A helical minibinder against kinesin light chain

The binder covered a mostly helical surface of kinesin light chain, where aromatic side chains lay among asparagines and serines. It was a 91-residue minibinder that made most of its starting contacts through helix 1 and the rest through helix 3. The structures, and the verdicts on binding drawn from their interfaces, were computed rather than measured.

Target sequence: METRKRVLGEEHPDTLSSVDNLVSTFLNQGRWKEAEGLGVQVMETRKRVLGEEHPSTLTSMANLASTFWNQGRWKEAEELGVQVMETRRRVVGEEHPDTLNSMNNLAFTLNSQGRDEEAILLQKKCFRLRKQVLGPQHPYTISSLGVLNEWLPENMGISV

Starting binder: DRKRLIARFYFLLEFFLQRFEQVLGKKDPSELYEYYLNQFEEQLSKILSGSSLSPEEKEKIFQMMMKLFTKDLQALIQMAEEERRERERRQ

Here is the predicted structure of the unmutated complex.
């Protein structure tokens, strides 16, 4: 079975990584529709070949969620974002940096939908764990703090 | 409005930092640094160009975000270099 998949090429892990690198290039260039087209294909192939909980499959899903976010497709971004975050939390743990990145990204998706209280709560948790795991001076920790300072009402008087 | 615009800037920042970190250690950081700076600058400029901010506000935000992203990229490179030095010391 593995030998036949490698001979076919399209489902080989190295070939999928090369296509995923191209998706990454489209994302960096803001070519959202092109990223989505290949991104869906990579994600679906990885789900079938590697399984739905495989780290590479989860990365493909996260990239597609970000693609939807940049297109203003908040509900589609949320659906994938929740699935990725929940799976990562179960598989690698709540404090794993990948899980925290998923929390951050989902918080932005909630915020874009006007769900400010939910977004603030999730970003507060993300900030607390990033500070604990990565340290107070890590770029991700500083980013979470900066975002919270922008989202919090001035009359609440907290800097998280 | 401004709240949504600020959210887009911070999302863009995280988006590029996470992507940079994924490739950091596979290639020479100096080559990756320039590429990621250029891609971030281009996307930041597109967001600002489409906004209703005054030219003065656009310039202020552009300089602030470019400075922040540059500092963050340098921090990630420095952390990766320190990890490499630690590995070499044990060998």
């Amino acid at each position: 079975m593995e030998t036949r998949k490698r001979v076919l090429g399209e489902e080989h892990p190295d070939t999928l990584s090369s296509v995923d690198n191209l998706v990454s290039t489209f994302l960096n260039q803001g070519r959202w529709k092109e990223a989505e087209g290949l991104g869906v294909q990579v994600m679906e192939t990885r789900k079938r070949v590697l399984g739905e909980e495989h780290p590479s499959t989860l990365t493909s899903m996260a990239n597609l969620a970000s693609t939807f976010w940049n297109q203003g497709r908040w509900k589609e971004a949320e659906e994938l974002g929740v699935q990725v975050m929940e799976t990562r939390r179960r598989v690698v743990g709540e404090e794993h940096p990948d899980t925290l990145n998923s929390m951050n990204n989902l918080a932005f998706t909630l915020n874009s939908q006007g769900r400010d209280e939910e977004a603030i709560l999730l970003q507060k948790k993300c900030f607390r764990l990033r500070k604990q795991v990565l340290g107070p001076q890590h770029p991700y920790t500083i980013s979470s703090l900066g975002v919270l300072n922008e989202w919090l009402p001035e009359n609440m008087g907290i800097s998280v | 409005d401004r709240k949504r615009l600020i959210a887009r800037f911070y999302f863009l920042l995280e988006f590029f930092l996470q992507r940079f970190e994924q490739v950091l250690g596979k290639k020479d950081p100096s080559e990756l640094y320039e590429y990621y700076l250029n891609q971030f600058e281009e996307q930041l400029s597109k967001i600002l160009s489409g906004s209703s901010l005054s030219p003065e506000e656009k310039e202020k935000i552009f300089q602030m975000m470019m400075k922040l992203f540059t500092k963050d990229l340098q921090a990630l490179i420095q952390m990766a270099e320190e990890e490499r030095r630690e590995r070499e010391r044990r060998q």

Helix 1 ran from the target's D116 and E150, across its F108 and W69, to its Y140 and N28, while helix 3 rested on target H138 and P139. Each step made substitutions in the reference, meaning the best binder so far, which at first was the starting design.

Step 1. F11I/E14R/L17R: a far worse binder, by prediction. In the reference, F11 lay against target S66, W69 and F108, L17 leaned on target Y140, and E14 formed a salt bridge with target R130. The variant could not be placed reliably, so there were no new contacts to read. Arginine near that target arginine may have been repelled, although the loss of hydrophobic surface at positions 11 and 17 could also have mattered.

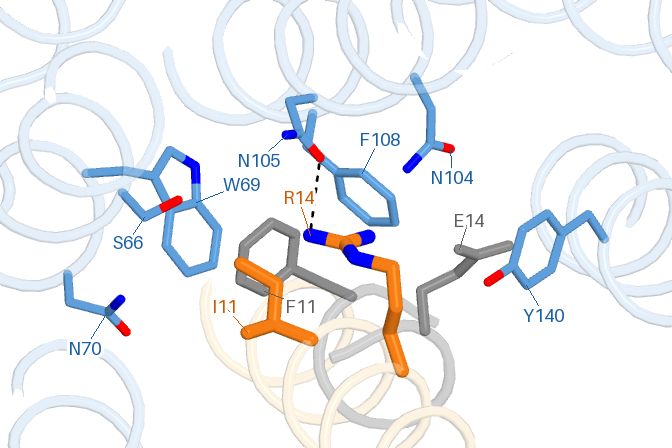
E14R and F11I near target W69, N104, F108 and Y140, with old side chains gray, new ones orange and target residues blue. These views use one predicted model apiece and draw its polar contacts as dashes; the discussion ignores those that don't recur across predictions.

Step 2. The predicted effect of Q18E/E21A/D72N on binding was negative. E18 gained a hydrogen bond to target N101, and N72 stayed on target P139. Alanine at 21, however, gave up the glutamate's hydrogen bond to target Y140 and nearly all its contact with that residue, which seems the likeliest cost.

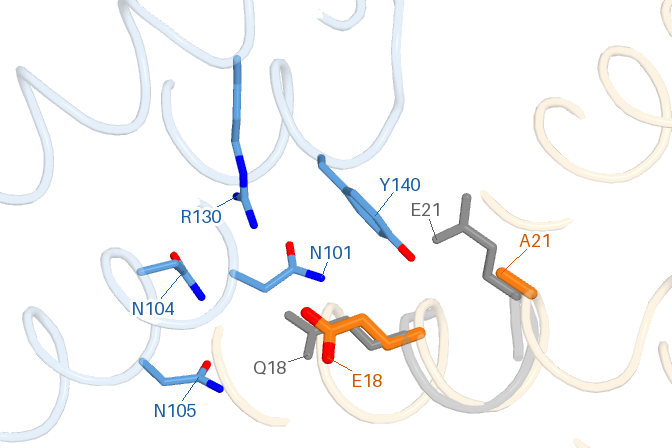
Q18E and E21A beside target N101, R130 and Y140.

Step 3. Introducing K3F/E21L/L76Y gave a steep decline in modelled binding. Position 3 exchanged a salt bridge with target D116 for packing against target E150 and W151, and Y76 reached target H138 as well as P139. L21 still touched target Y140 but could not hydrogen-bond to it. The added packing apparently did not repay the lost polar interactions.

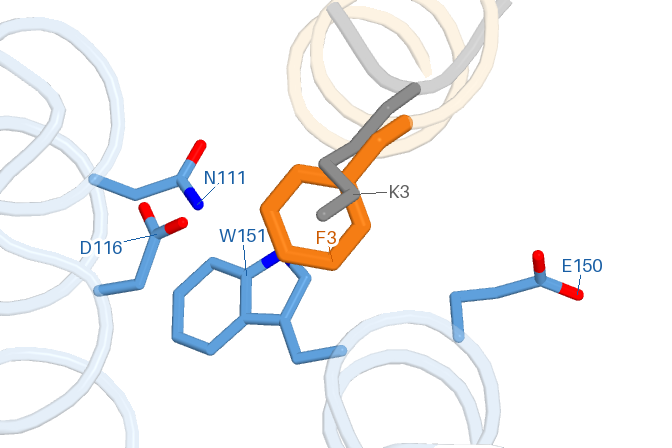
K3F among target N111, D116, E150 and W151.

Step 4. Predicted affinity after E14I/F16Y/R19K was reduced. I14 kept contact with target Y140 and S143 but lost the glutamate's salt bridge and hydrogen bonds. K19 bonded to target N63 instead of S24 and N28, while Y16 gained a bond to the backbone of target N28. Isoleucine may have left polar target groups covered without a partner, though the shift at 19 was a suspect too.

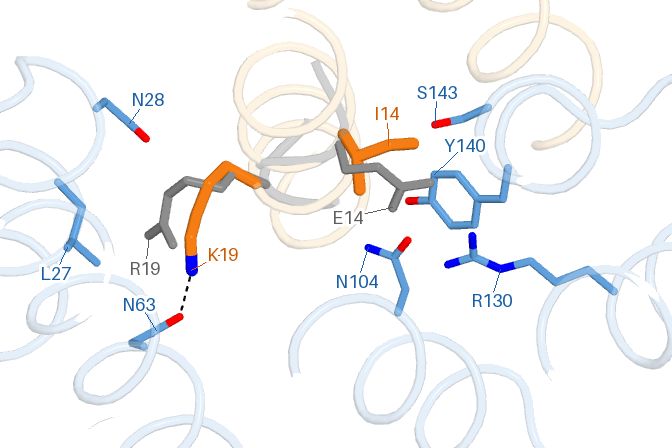
E14I and R19K with target N28, N63, N104, R130 and S143.

Step 5. A7T/F11Y/E14S: a better predicted binder, and the new reference. Each substitution brought in a hydroxyl. T7 stayed on target F108 and hydrogen-bonded to target W151, while Y11 kept a ring against target W69 and F108 and bonded to target N70. S14 retained the bond to target N104 without the salt bridge to target R130, so that bridge was dispensable here. Hydroxyls plausibly suited this mixed aromatic and polar surface, but no single substitution could be credited.

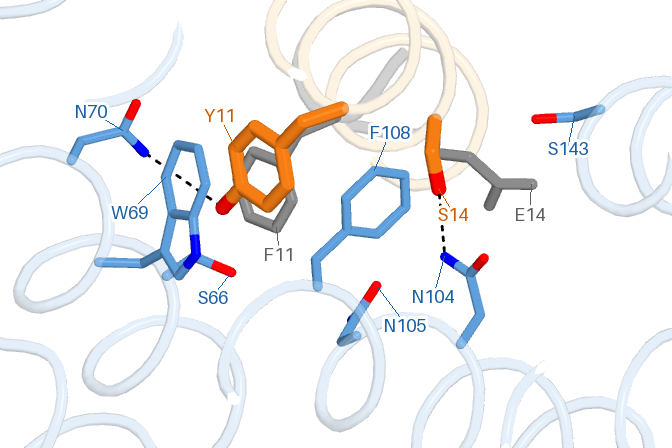
F11Y and E14S facing target W69, N70, N104 and F108.

Step 6. The computed effect of F15M/V23L/D72S on binding was positive, and this design became the reference. Position 15 left target L27, W32 and S66 to lie against target N105. L23 only grazed target N21, and S72 remained on target P139. Elsewhere, S14 gained a hydrogen bond to target S143, and the binder's Q43 moved its bond from the backbone of target N28 to that of Q29. A flexible methionine may have let helix 1 settle more comfortably, though the substitutions were not separated.

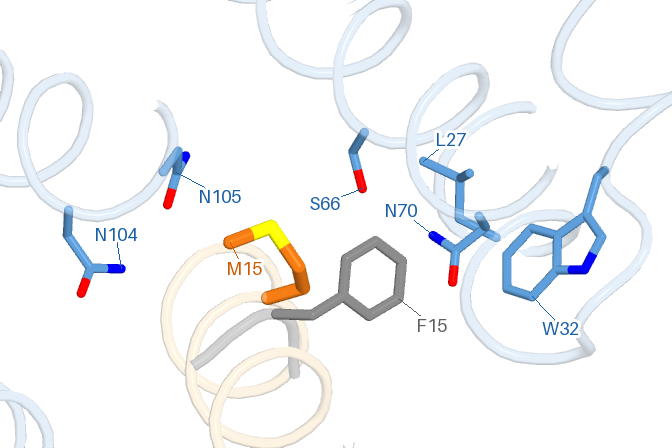
F15M amid target L27, W32, S66 and N105.

Step 7. Introducing Q18V/Q22H/Q39T produced no real shift in predicted binding, so the reference stood. V18 kept target Y140 but lost the contact with target N101 and the hydrogen bond to target N105. H22 gave up a marginal touch on target T59, and T39 stayed against target N28. The polar contacts of Q18 therefore looked expendable, as did the bond from S14 to target S143, which also disappeared.

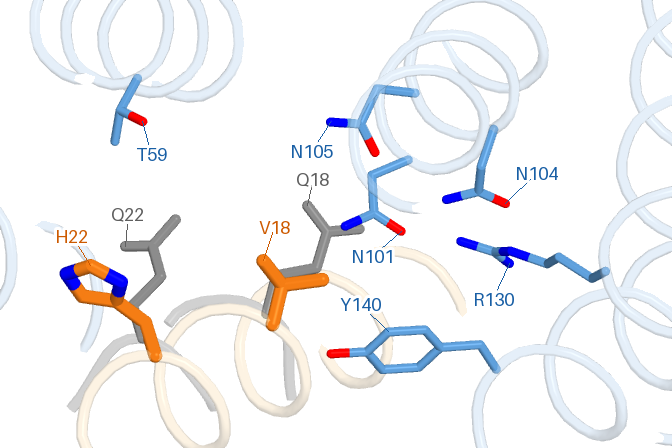
Q18V and Q22H with target T59, N101, N105 and Y140.

Step 8. Expected affinity after F16V/Y36R/A75E was lower. F16 and Y36 had both lain against target N28, the tyrosine also hydrogen-bonding to it. V16 made no lasting contact and R36 merely brushed the site, while E75 kept the alanine's contact with target P139. Uncovering the asparagine was a plausible cause, as was placing a charge against the proline.

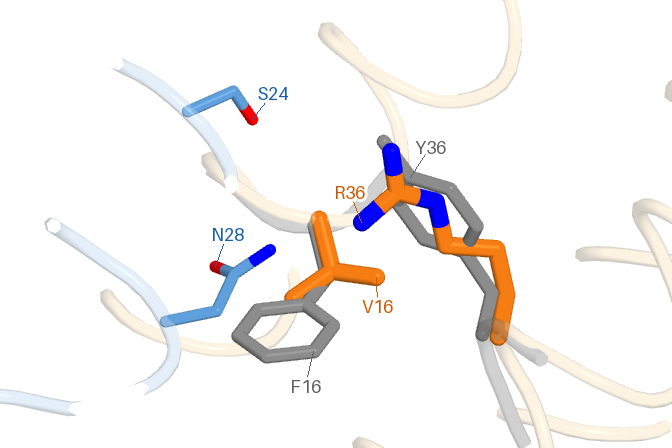
Y36R and F16V around target S24 and N28.

Step 9. Y10F/L17F/R19V: a worse binder in the prediction. F10 kept the tyrosine's packing and added target S143, and F17 touched target P139 as well as Y140. Valine at 19 lost the arginine's hydrogen bond to target N28 and scarcely reached the surface. That was the most visible loss, though M15 and Q18 also let go of target N105.

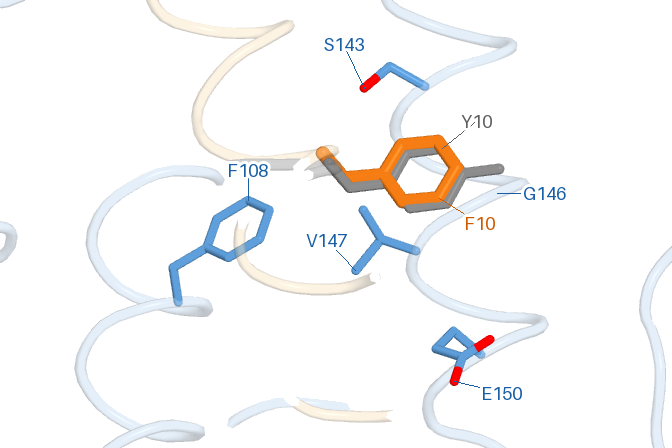
Y10F against target F108, S143, G146 and V147.

Step 10. The modelled effect of F16N/R19Q/Q39V on binding was neutral, and the reference was kept. N16 hardly met target N28, and the binder's Y36 lost it, but V39 stayed against it and Q19 preserved the hydrogen bond from position 19. This suggested that the bond mattered more than the arginine's charge. It also made lost aromatic packing an incomplete explanation for step 8.

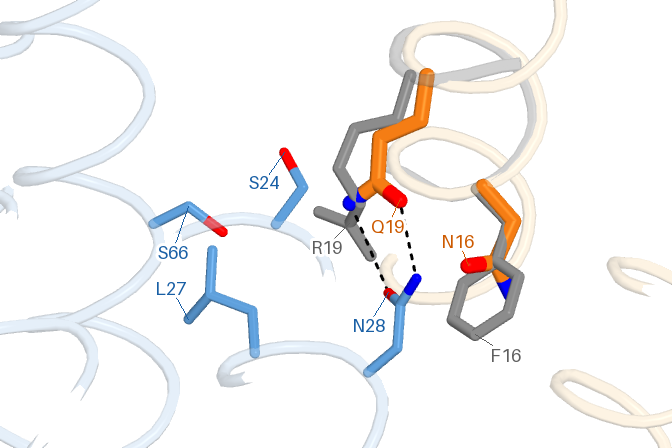
R19Q and F16N near target S24, L27 and N28.

Step 11. Introducing T7F/M15Q/L76V brought a decline in computed binding. F7 lay against target N111, E150 and W151, but lost the threonine's contact with target F108 and its hydrogen bond to the tryptophan. Q15 gained a bond to target N105, and V76 remained on target P139. The ring may have been too large for the threonine's niche, though its share of the decline was uncertain.

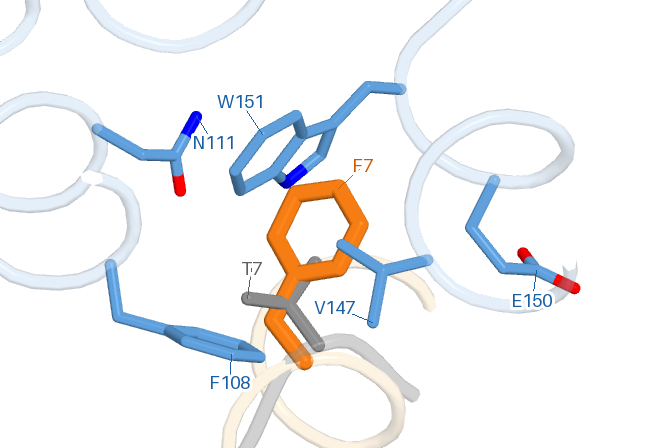
T7F beside target F108, N111, E150 and W151.

Step 12. Predicted affinity after Y10A/R19L/E21L was reduced. A10 still touched target F108 but no longer covered target G146 and V147, where the glycine presumably left room for a flat ring. Both leucines preserved the packing of the residues they replaced while losing the hydrogen bonds to target N28 and Y140. Any of these losses could have contributed.

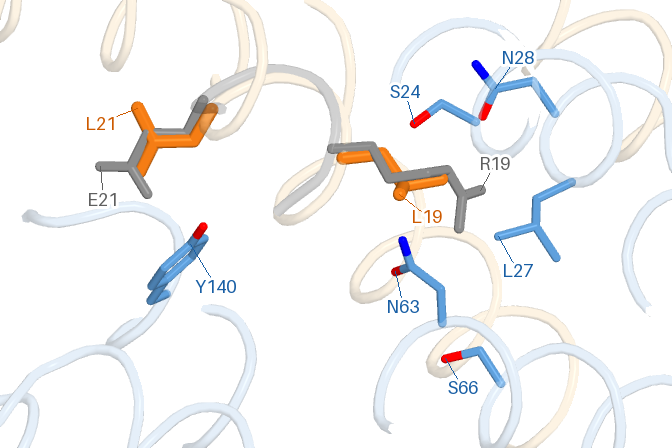
R19L and E21L with target S24, L27, N28 and Y140.

Step 13. F16W/L23R/S72Q: a poorer binder, as modelled. The larger side chains kept the same partners, with W16 on target N28, R23 skimming target N21 and Q72 on target P139. The binder's R19 traded contact with target S24 for a hydrogen bond to target S66. These contacts did not explain the decline.

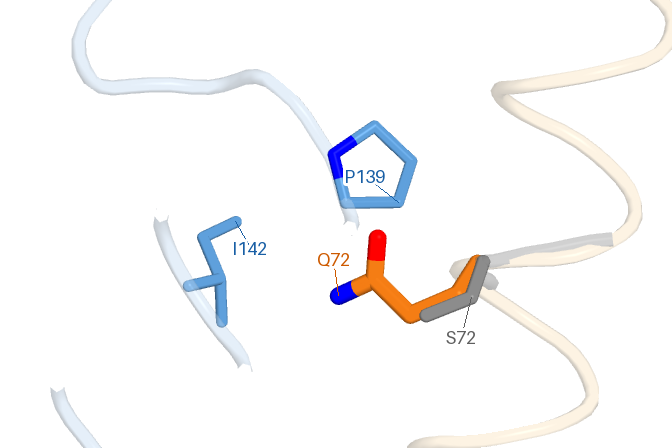
S72Q next to target P139 and I142.

Step 14. The effect of K3M/T7W/M79Q on binding was predicted to be negative. M3 lost most of the lysine's contact with target E150 and W151. W7 spanned target W69, F108 and W151 but lacked the threonine's hydrogen bond, and the binder's Y10 came away from target F108. Q79 replaced packing on target H138 and P139 with a bond to the histidine. As in step 11, bulk at position 7 was a reasonable suspect.

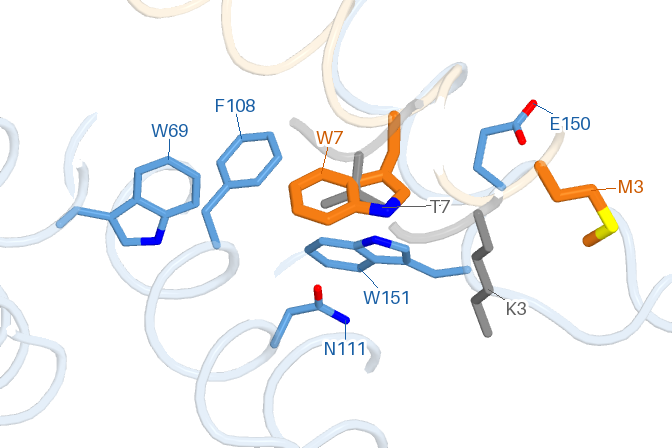
T7W and K3M among target W69, F108, E150 and W151.

Step 15. Introducing R8K/Y11H/Q18H left expected binding about where it was, and nothing was carried forward. K8 stayed on target W69. H11 kept a ring against target W69 and F108 but lost the tyrosine's hydrogen bond, which in this reference went to target S66. H18 bonded to target N101 in place of N105. At position 11, the ring seemed to matter more than the hydroxyl.

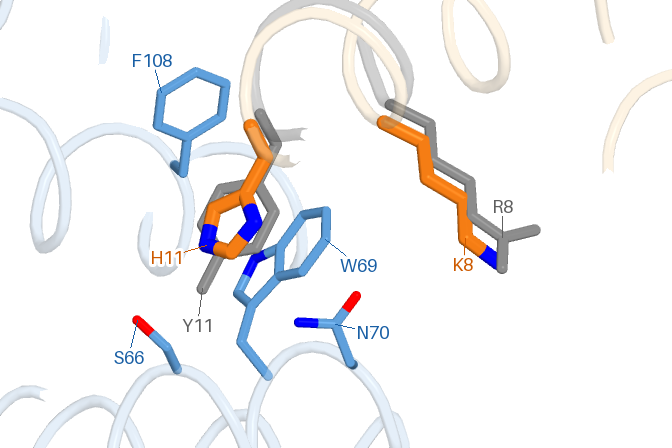
Y11H and R8K by target S66, W69, N70 and F108.

Step 16. Computed affinity after R19Q/E41K/P55E was essentially unchanged, so the reference remained. Positions 41 and 55 had no stable contact with the target before or after. Q19 gave up the arginine's packing on target S24 and L27 but again held the hydrogen bond to target N28, supporting the idea that a neutral amide could do this job.

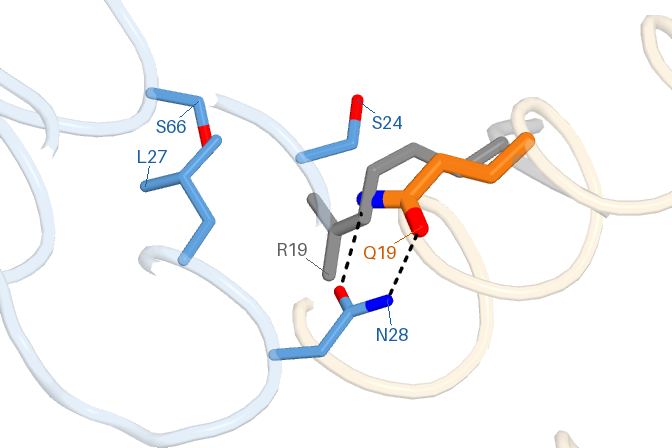
R19Q with target S24, L27, N28 and S66.

Step 17. E21Y/L68D/S72I: a much worse predicted binder. Y21 lay against target Y140 without the glutamate's hydrogen bond. D68 lost the leucine's faint contact with target I142, and although I72 stayed on target P139, the binder's A75 came off it. Besides the missing bond, an aspartate in place of a helical leucine may have unsettled helix 3, something the contacts alone could not establish.

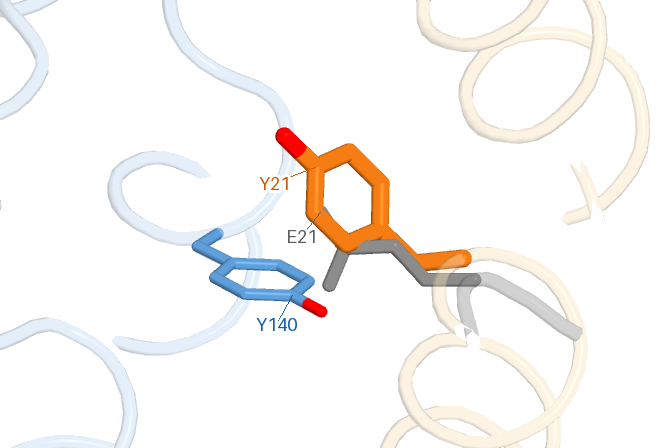
E21Y against target Y140.

The best design overall came from step 6. It carried A7T/F11Y/E14S/F15M/V23L/D72S, had a confidently modelled interface and was predicted to bind better than the start.

Final binder: DRKRLITRFYYLLSMFLQRFEQLLGKKDPSELYEYYLNQFEEQLSKILSGSSLSPEEKEKIFQMMMKLFTKSLQALIQMAEEERRERERRQ

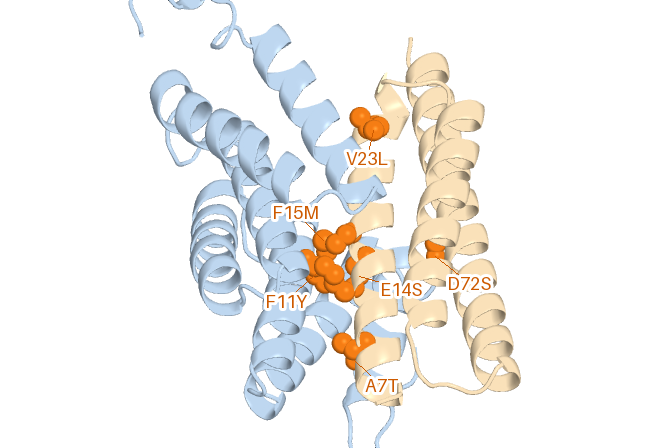
The whole final complex, with the target pale blue, the binder pale orange and side chains that differ from the start as orange spheres.

The predictions favored a binder whose helix 1 met the target's aromatic residues with rings and its polar groups with hydrogen bonds. Since substitutions always came in groups, the preference at each position is an inference. Around target W69, F108 and W151, the favored arrangement was a small threonine at 7, tyrosine at 10 and a ring at 11, where histidine was also tolerated. Serine at 14 suited target N104 and S143, with methionine at 15 and leucine at 17 packing nearby. Position 19 did best with a side chain that bonded to target N28, either arginine or glutamine. At 21, glutamate bonded to target Y140, and every design that replaced it fared worse. On helix 3, small residues at 72 and 75 and hydrophobic ones at 76 and 79 covered target P139. Positions 18 and 39 were more forgiving.

The predictions argued against large aromatics at 7, arginine or isoleucine at 14, and aliphatic residues at 19 or 21. On this surface, they generally disfavored trading the hydrogen bonds at those positions for hydrophobic packing.